Side-chain swaps in a minibinder against a Nisaea PAS domain protein

The target was a PAS domain-containing protein from Nisaea, and the sequence used may represent just one domain of it.

Target sequence: MFPDRLFKLAPLISPEMDCTEVTSADQLERPELRELFRLWKSKAGDRTAPSRTDIDVIELKPWLPHILLVDLMEQQADVRFRVIGTWIAEQVGRDDTGKTISEIGGTDRGKRILEEYYLAAIRFAPYRSCGTFFASAGAKSHLQAERLILPLSEDGRRCNKILSAIYFLNTDL

The site centered on a helix bearing L114, E115, Y118, L119 and I122. Around this largely hydrophobic surface lay the stretch from E74 to A77, a loop containing R157 to C159, and the target's N-terminal segment.

The binder was a helical miniprotein of 63 residues, with this starting sequence: MTKEENKYAYALILIRIKYFSAKKDKELRKALLELFDEVKDEAKAKGYKIDFKAYKERILAAR

This is the structural model for those sequences.
Amino acid sequence: MFPDRLFKLAPLISPEMDCTEVTSADQLERPELRELFRLWKSKAGDRTAPSRTDIDVIELKPWLPHILLVDLMEQQADVRFRVIGTWIAEQVGRDDTGKTISEIGGTDRGKRILEEYYLAAIRFAPYRSCGTFFASAGAKSHLQAERLILPLSEDGRRCNKILSAIYFLNTDL
Amino acid sequence: MTKEENKYAYALILIRIKYFSAKKDKELRKALLELFDEVKDEAKAKGYKIDFKAYKERILAAR
């Protein structure tokens, strides 16, 4: 086990982040996220994480409107968006595919993505995050979202990409 | 680098991200630099040869 979970990570976890490691699909509230976690785990097999090419885009079709696929830009301490699902782009009000978070500019959503994705990269493990989804600037409803954050690895030694999916939890609003 | 070494490198990157975001919070920035030193000491005790000077320079360049 990585022994710094108690020491090194506590100051790195923002109070508004509800991040937990996912070891079982049952930890996820959205059934769509449970199914995606099972697919990812199936593709990983005995490895810590699958590679990007282990997951065919056709297999991701049921989730595609809700998907983020990113590269971790280690030298820049940044993230570059490779895929942004159409549902996500609609909630955000723009399509930032191909951009880094630095190029987009400072937003609460961008800060959350940087912190959560690099946490998952440190742990090299799937994470669940729950919290406010910031649709367009100044979202009025402060809708709650469940996010699944799945590491991908080309070399089996580090998380160099993240596959993430986002669904609202506010089904009784 | 091994899986374990990479976890330490990524921890230093996350410290940099949070340090940049904490521009107006001197207490948090101080705590993040202390955490950097803890990560560094632990990695060195394990024999990892991460370029801690370069990582610290990148953090401090955020002012």

Its first helix made most of the initial contacts. Each variant was one swap made in the best design so far and compared with it. All structures and effects on binding here were computed rather than measured, so take them as a prediction model's presumably sensible guesses.

1. Swapping K to D at position 3 was predicted to destabilize the complex severely. Near the start of the binder's first helix, the lysine had hydrogen-bonded to target T48 and rested against target F124 and R157. With aspartate, the binder could not be placed reliably. An acid might look attractive beside an arginine, but aspartate was probably too short to reproduce the lysine's contacts.

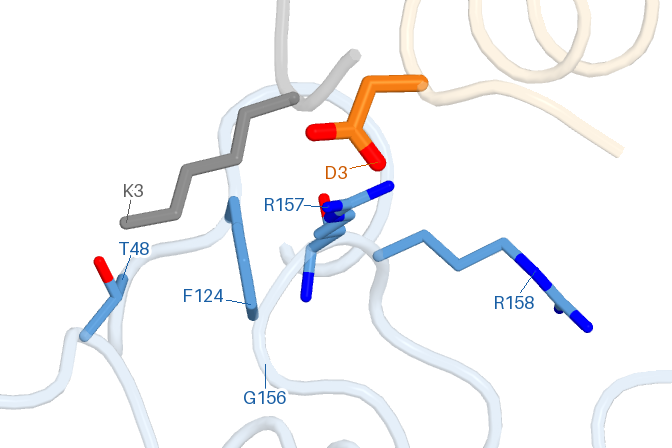
K to D at binder position 3, with the old side chain in gray, the new one in orange, and target residues including T48, F124 and R157 in blue. Throughout, dashed lines are the polar contacts of just the one model drawn; the description keeps to bonds found in a majority of the models.

2. I to W at position 17 was also predicted to be strongly destabilizing. This first-helix isoleucine had nestled among target A77, L114 and Y118, and the tryptophan variant had no dependable binding arrangement. Both side chains are hydrophobic, so the likely problem was fitting a broad indole into a space suited to a compact, branched group.

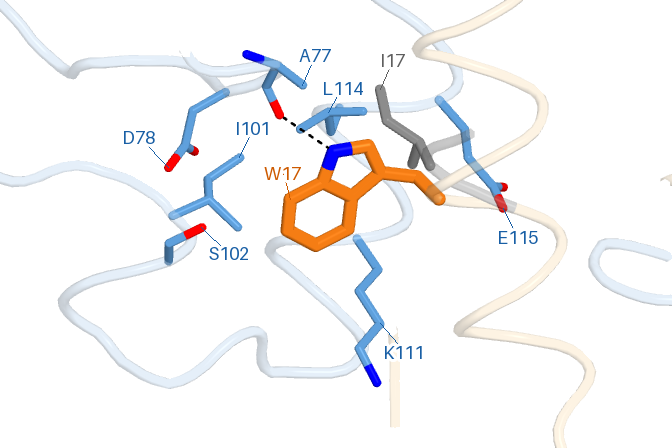
I to W at binder position 17, shown with target A77, K111, L114 and E115.

3. With Y to R at position 10, the complex was predicted to lose much of its stability. The tyrosine had reached from the first helix to lie against target E74, Y118, A121, I122, R158 and C159, hydrogen-bonding to E74 and the C159 backbone. The arginine variant gave no trustworthy placement. Although arginine could in principle pair with E74, it presumably filled the pocket less well than an aromatic ring and brought charge into partly nonpolar surroundings.

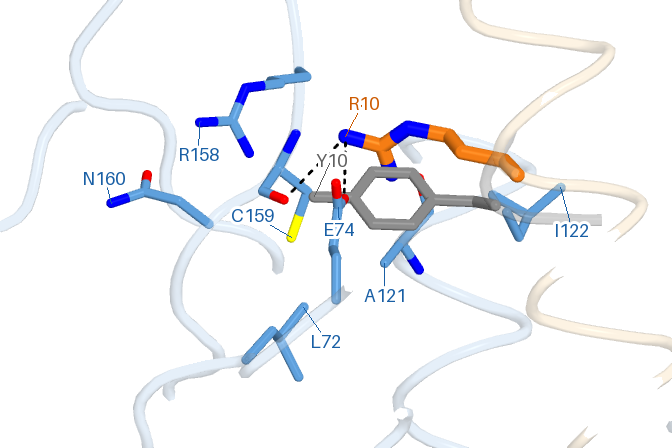
Y to R at binder position 10, among target L72, E74, I122, R158 and C159.

4. Changing F to K at position 20 was predicted to stabilize the complex. The phenylalanine, late in the first helix, had made no consistent contact with the target, and the lysine only grazed target S102. Binder R58 also lost its hydrogen bond to target Q75, so the contacts did not explain the gain. Lysine may simply have suited an exposed position better. This variant became the best design so far.

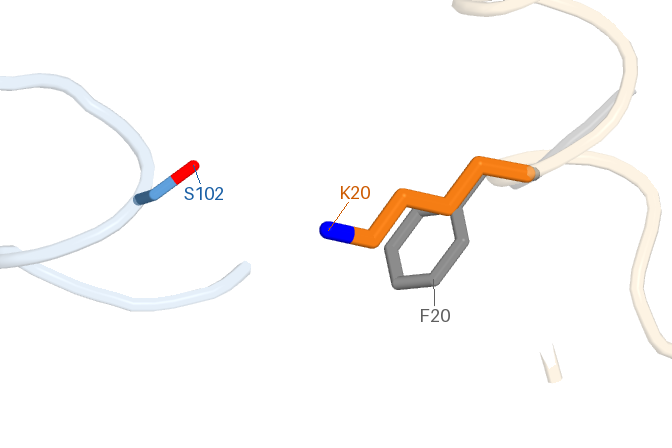
F to K at binder position 20, beside target S102.

5. I to K at position 17 was predicted to destabilize the complex greatly. In place of the isoleucine's fit against target A77, L114 and Y118, there was no convincing docked structure. Burying a charged amine on that nonpolar patch would be costly, and the unbranched chain probably matched its shape poorly as well.

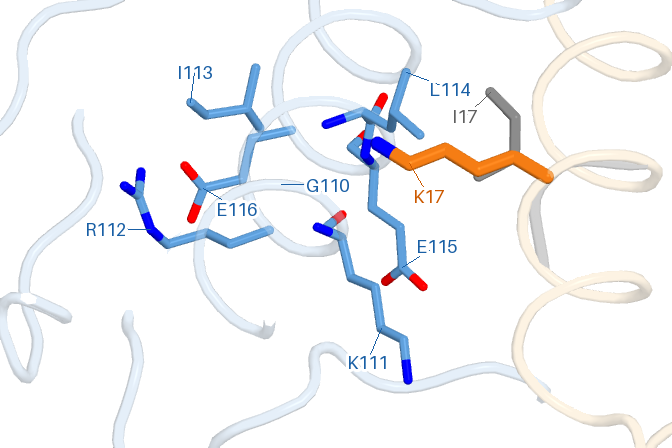
I to K at binder position 17, with the variant laid onto the earlier design's pose near target K111, L114 and E115.

6. The swap of T to Q at position 2 was predicted to destabilize the complex. The threonine, in the loop leading into the binder's first helix, had only brushed target R157, and glutamine kept no regular contact. That small difference hardly accounted for the result. Threonine often caps the start of a helix, so an effect within the binder was one possibility.

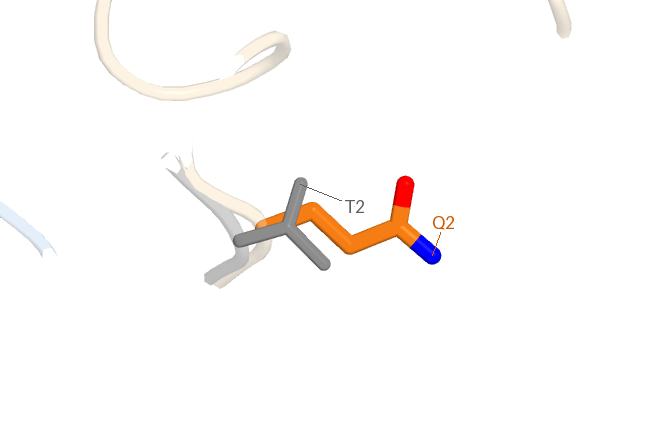
T to Q at binder position 2, with no target residue close enough to be drawn.

7. A to V at position 31 left the predicted stability about the same. On the binder's second helix, alanine had just reached target L9, while the larger valine sat properly against it. Extra hydrophobic contact at this edge of the interface apparently counted for little, and the alanine was retained.

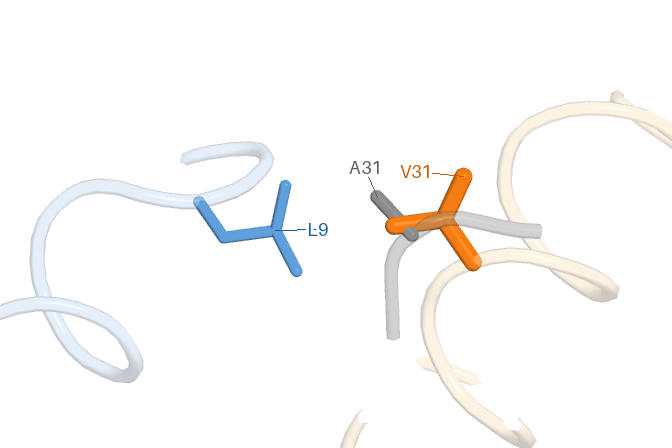
A to V at binder position 31, next to target L9.

8. Going from L to A at position 35 was predicted neither to stabilize nor to destabilize the complex appreciably. This second-helix leucine had leaned on target L6 and L9, whereas alanine only skimmed target L9 and P11. Meanwhile, binder L14 gained contact with target L119, and binder K18 and L32 with target P11. Those adjustments may have offset the smaller side chain. The swap was not carried forward.

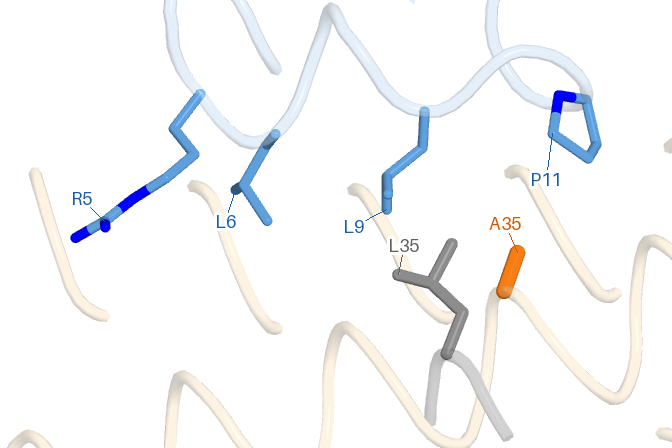
L to A at binder position 35, with target R5, L6, L9 and P11.

9. K to E at position 3 was predicted to destabilize the complex. Glutamate still lay against target F124 and R157 but lacked the lysine's hydrogen bond to target T48. New contacts of binder K7 with target I122 and binder Y10 with target L72 did not compensate. The penalty was milder than aspartate's had been in the starting design, plausibly because the longer chain preserved the packing.

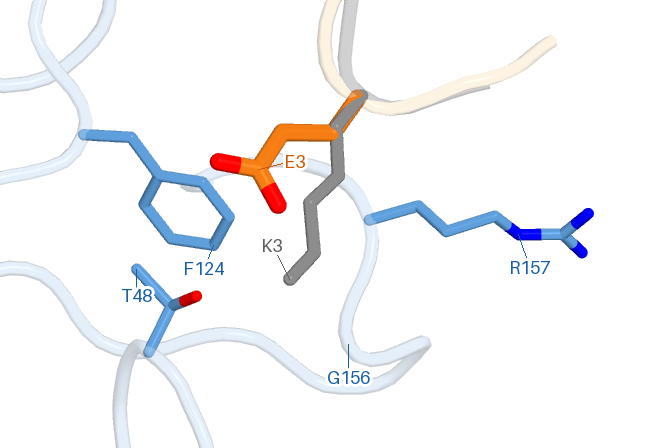
K to E at binder position 3, near target T48, F124 and R157.

10. For I to M at position 17, the prediction was a large destabilization. The isoleucine's contacts with target A77, L114 and Y118 gave way to a model too uncertain to interpret. Methionine is nonpolar and similar in volume, but it is flexible and unbranched, which suggested that this patch was sensitive to shape as well as hydrophobicity.

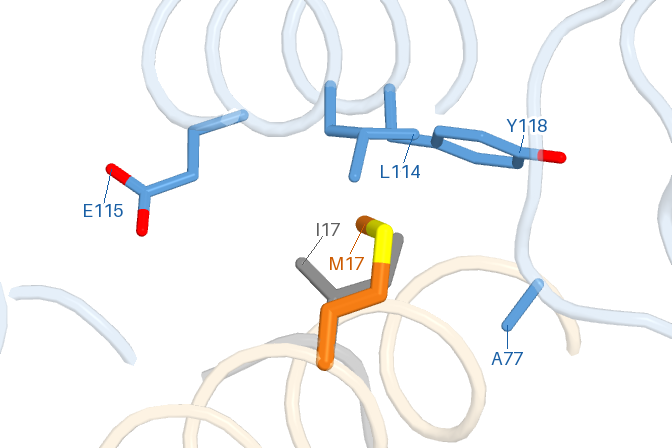
I to M at binder position 17, with target A77, L114, E115 and Y118.

11. Swapping L to W at position 28 made little difference to the predicted stability. The second-helix leucine had rested on target A10, while tryptophan made only glancing contact with target P11. There seemed to be room for a large ring here but no pocket to reward it, and the best design so far kept its leucine.

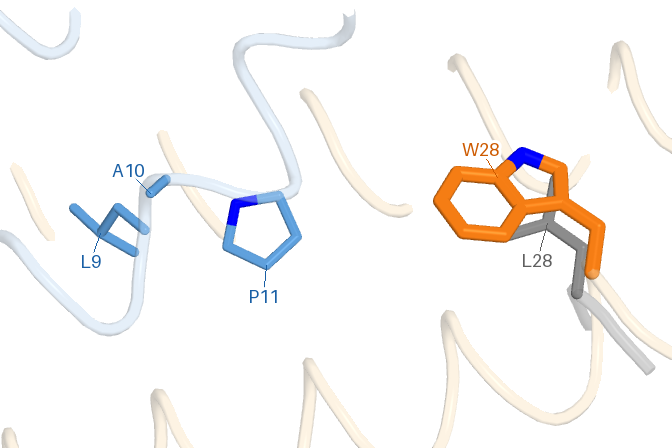
L to W at binder position 28, alongside target L9, A10 and P11.

12. Y to F at position 10 was predicted to leave the complex about as stable as before. Removing the hydroxyl eliminated the hydrogen bonds to target E74 and the C159 backbone. The ring, however, stayed against target E74, Y118, A121, I122 and R158, and also met target L72. Taken with the arginine variant, this implied that aromatic packing mattered more than the polar contacts. Tyrosine stayed in the design.

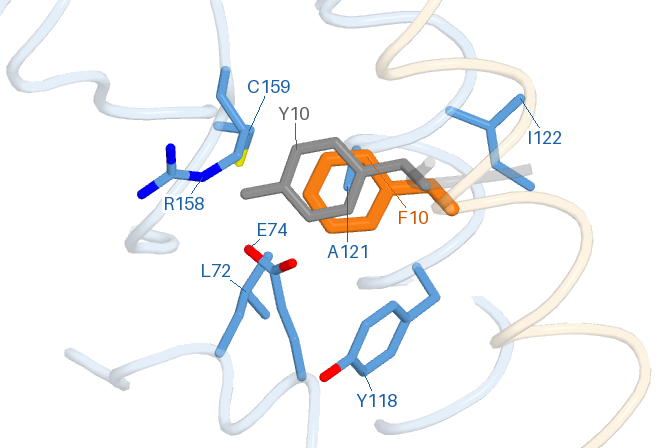
Y to F at binder position 10, surrounded by target L72, E74, Y118, I122 and C159.

13. The change of Y to L at position 8 was predicted to destabilize the complex. Either side chain at this first-helix position lay against target F2. The variant even added contacts, between binder K7 and target I122 and between binder Y10 and target L72 and C159. Leucine may have been a poorer partner for phenylalanine than another ring was, though the contacts alone did not show why.

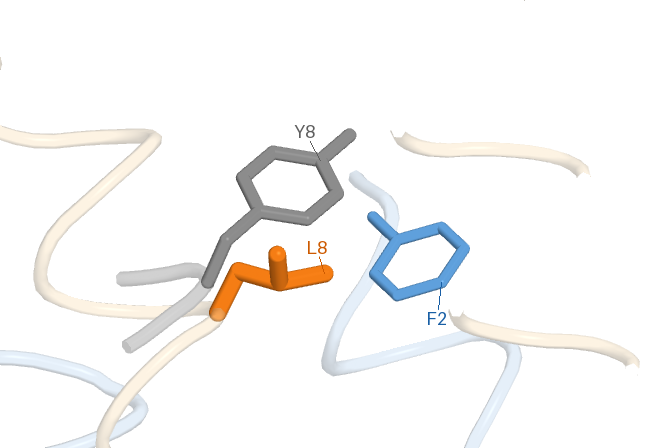
Y to L at binder position 8, beside target F2.

14. I to Y at position 15 was predicted to destabilize the complex sharply. Old and new side chains alike made only marginal contact with target L6. Further back along the first helix, binder E4 gained contact with target M1 and a hydrogen bond to the target F2 backbone, and binder K7 also met F2. None of this explained the penalty. The bulky ring might have disturbed the binder's own packing or the lie of the target's N-terminal segment.

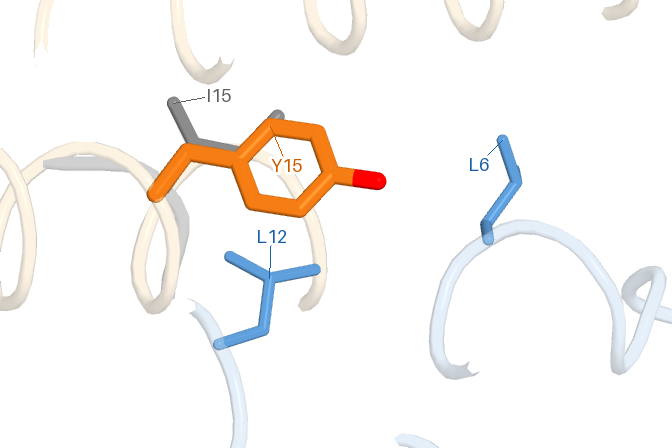
I to Y at binder position 15, with target L6 and L12.

15. With S to A at position 21, the complex was predicted to become more stable. The serine, toward the end of the first helix, had touched target K111, whereas alanine lightly brushed target L12. On the second helix, binder L28, A31 and L32 all gained contact with target L9. Alanine favors helices more than serine does and is less polar, which may have helped these surfaces settle together. The swap joined K20 in the best design so far.

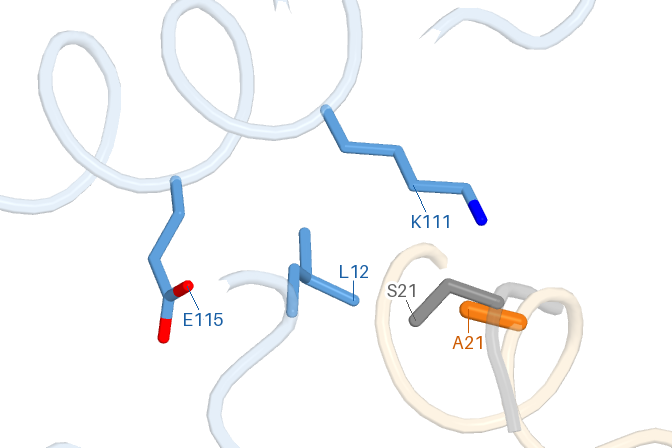
S to A at binder position 21, near target L12, K111 and E115.

16. K to R at position 7 was predicted to be roughly neutral for the complex. The first-helix lysine had made only faint contact with target F2, I122 and R123. Arginine lay against I122 and hydrogen-bonded to its backbone, but the cost of ordering and desolvating a long side chain may have canceled that benefit. The swap was left out.

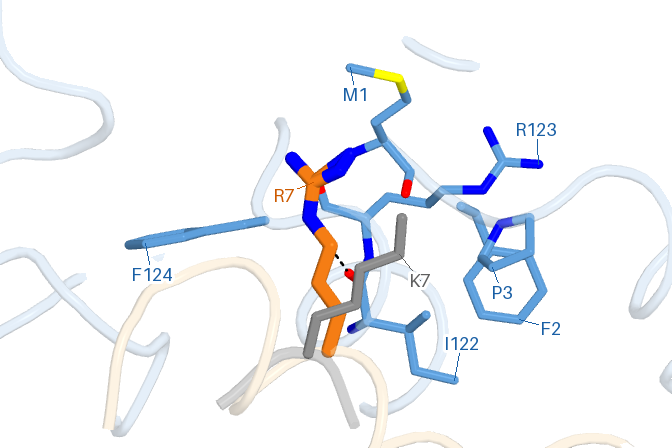
K to R at binder position 7, with target F2, I122, R123 and F124.

17. Changing I to F at position 15 was predicted to destabilize the complex heavily. Phenylalanine made fuller contact with target L6 than isoleucine had, but neighboring binder L14 lost contact with target Y118. Since tyrosine had fared similarly, the likely common problem was aromatic bulk, here perhaps shifting the first helix on the central patch.

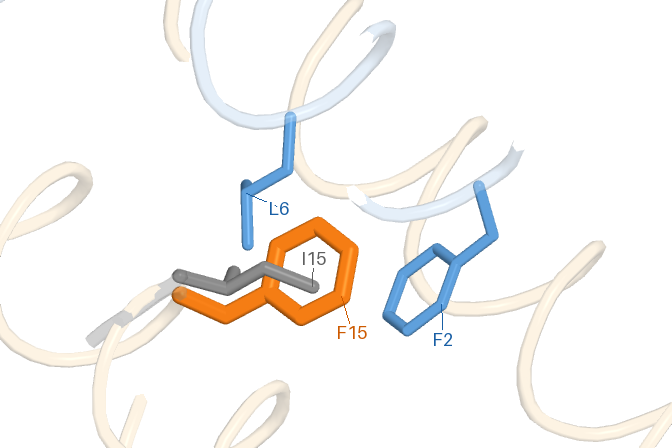
I to F at binder position 15, next to target F2 and L6.

18. I to M at position 17, now in the design carrying A21, was again predicted to destabilize the complex severely. This time the binder could be placed, and methionine touched target A77, L114 and Y118 just as isoleucine had. Binder L14, though, no longer lay against target Y118. Reaching the same residues apparently did not reproduce the fit of the branched side chain.

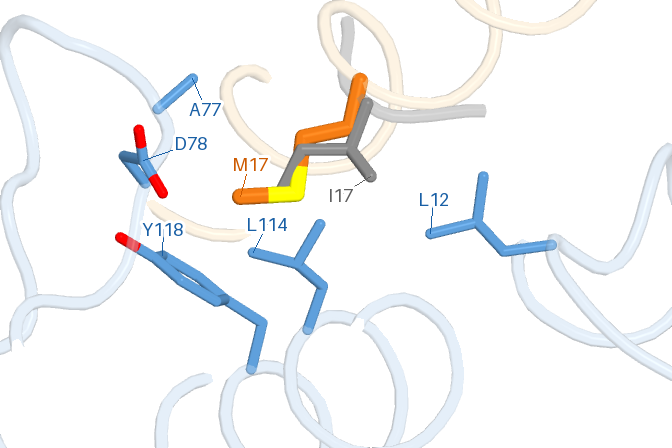
I to M at binder position 17, among target L12, A77, L114 and Y118.

19. The swap of L to K at position 28 was predicted to stabilize the complex. Leucine had lain against target L9 and A10, while lysine had no lasting target contact, and the binding pose shifted. Binder Y8 and A11 exchanged target F2 for target F7, and binder L14 exchanged target L6 for target L12. The gain was probably indirect: a solvent-seeking lysine may have allowed a better arrangement of the target's N-terminal segment, which hydrophobic tryptophan had not encouraged. The swap was kept.

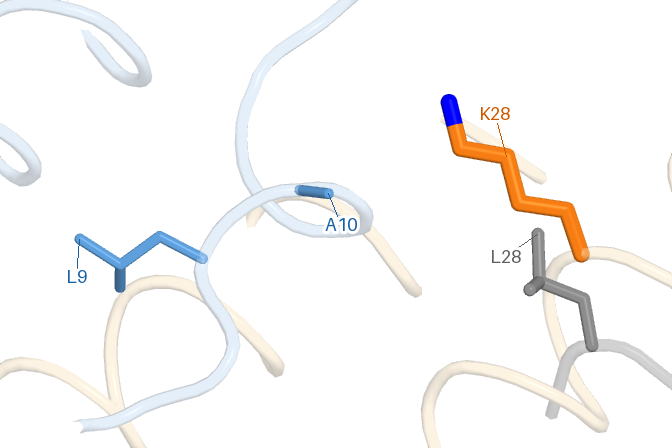
L to K at binder position 28, shown with target L9 and A10.

The best design overall combined F to K at position 20, S to A at position 21 and L to K at position 28. Its complex was predicted to be far more stable than the starting one, and its interface was modelled with confidence.

Final sequence: MTKEENKYAYALILIRIKYKAAKKDKEKRKALLELFDEVKDEAKAKGYKIDFKAYKERILAAR

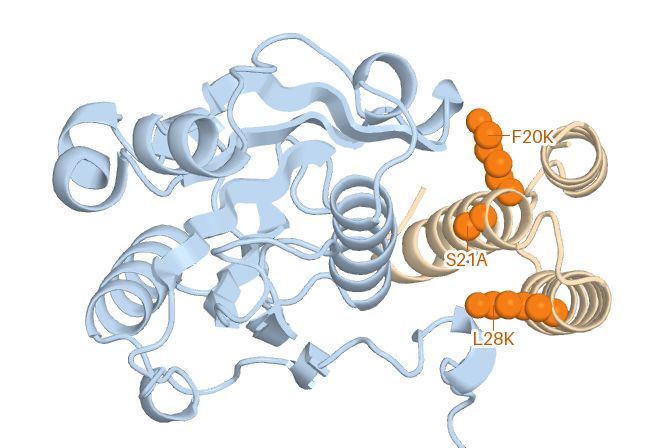
The whole final complex, with the target in pale blue, the binder in pale orange and the side chains that differ from the start as orange spheres.

Against this target, the predictions favored a first helix with a closely fitted hydrophobic face. Binder position 10 called for an aromatic ring, Y or F, beside target Y118, A121 and I122. Position 17 called for isoleucine against target A77, L114 and Y118. Position 3 did best with lysine reaching target T48, and position 8 preferred tyrosine to leucine. In the final model, binder A11, I13 and L14 completed the nonpolar face, binder R16 bonded to the target Q75 backbone, and binder K18 formed a salt bridge with target E115, although none of these was varied.

Around that face, the predictions favored lysine at binder positions 20 and 28 and alanine at 21, all with little direct target contact, while extra contact at 7 or 31 brought no clear benefit. They argued against acids at 3, glutamine at 2, arginine at 10, aromatic rings at 15, and bulky, charged or unbranched replacements at 17.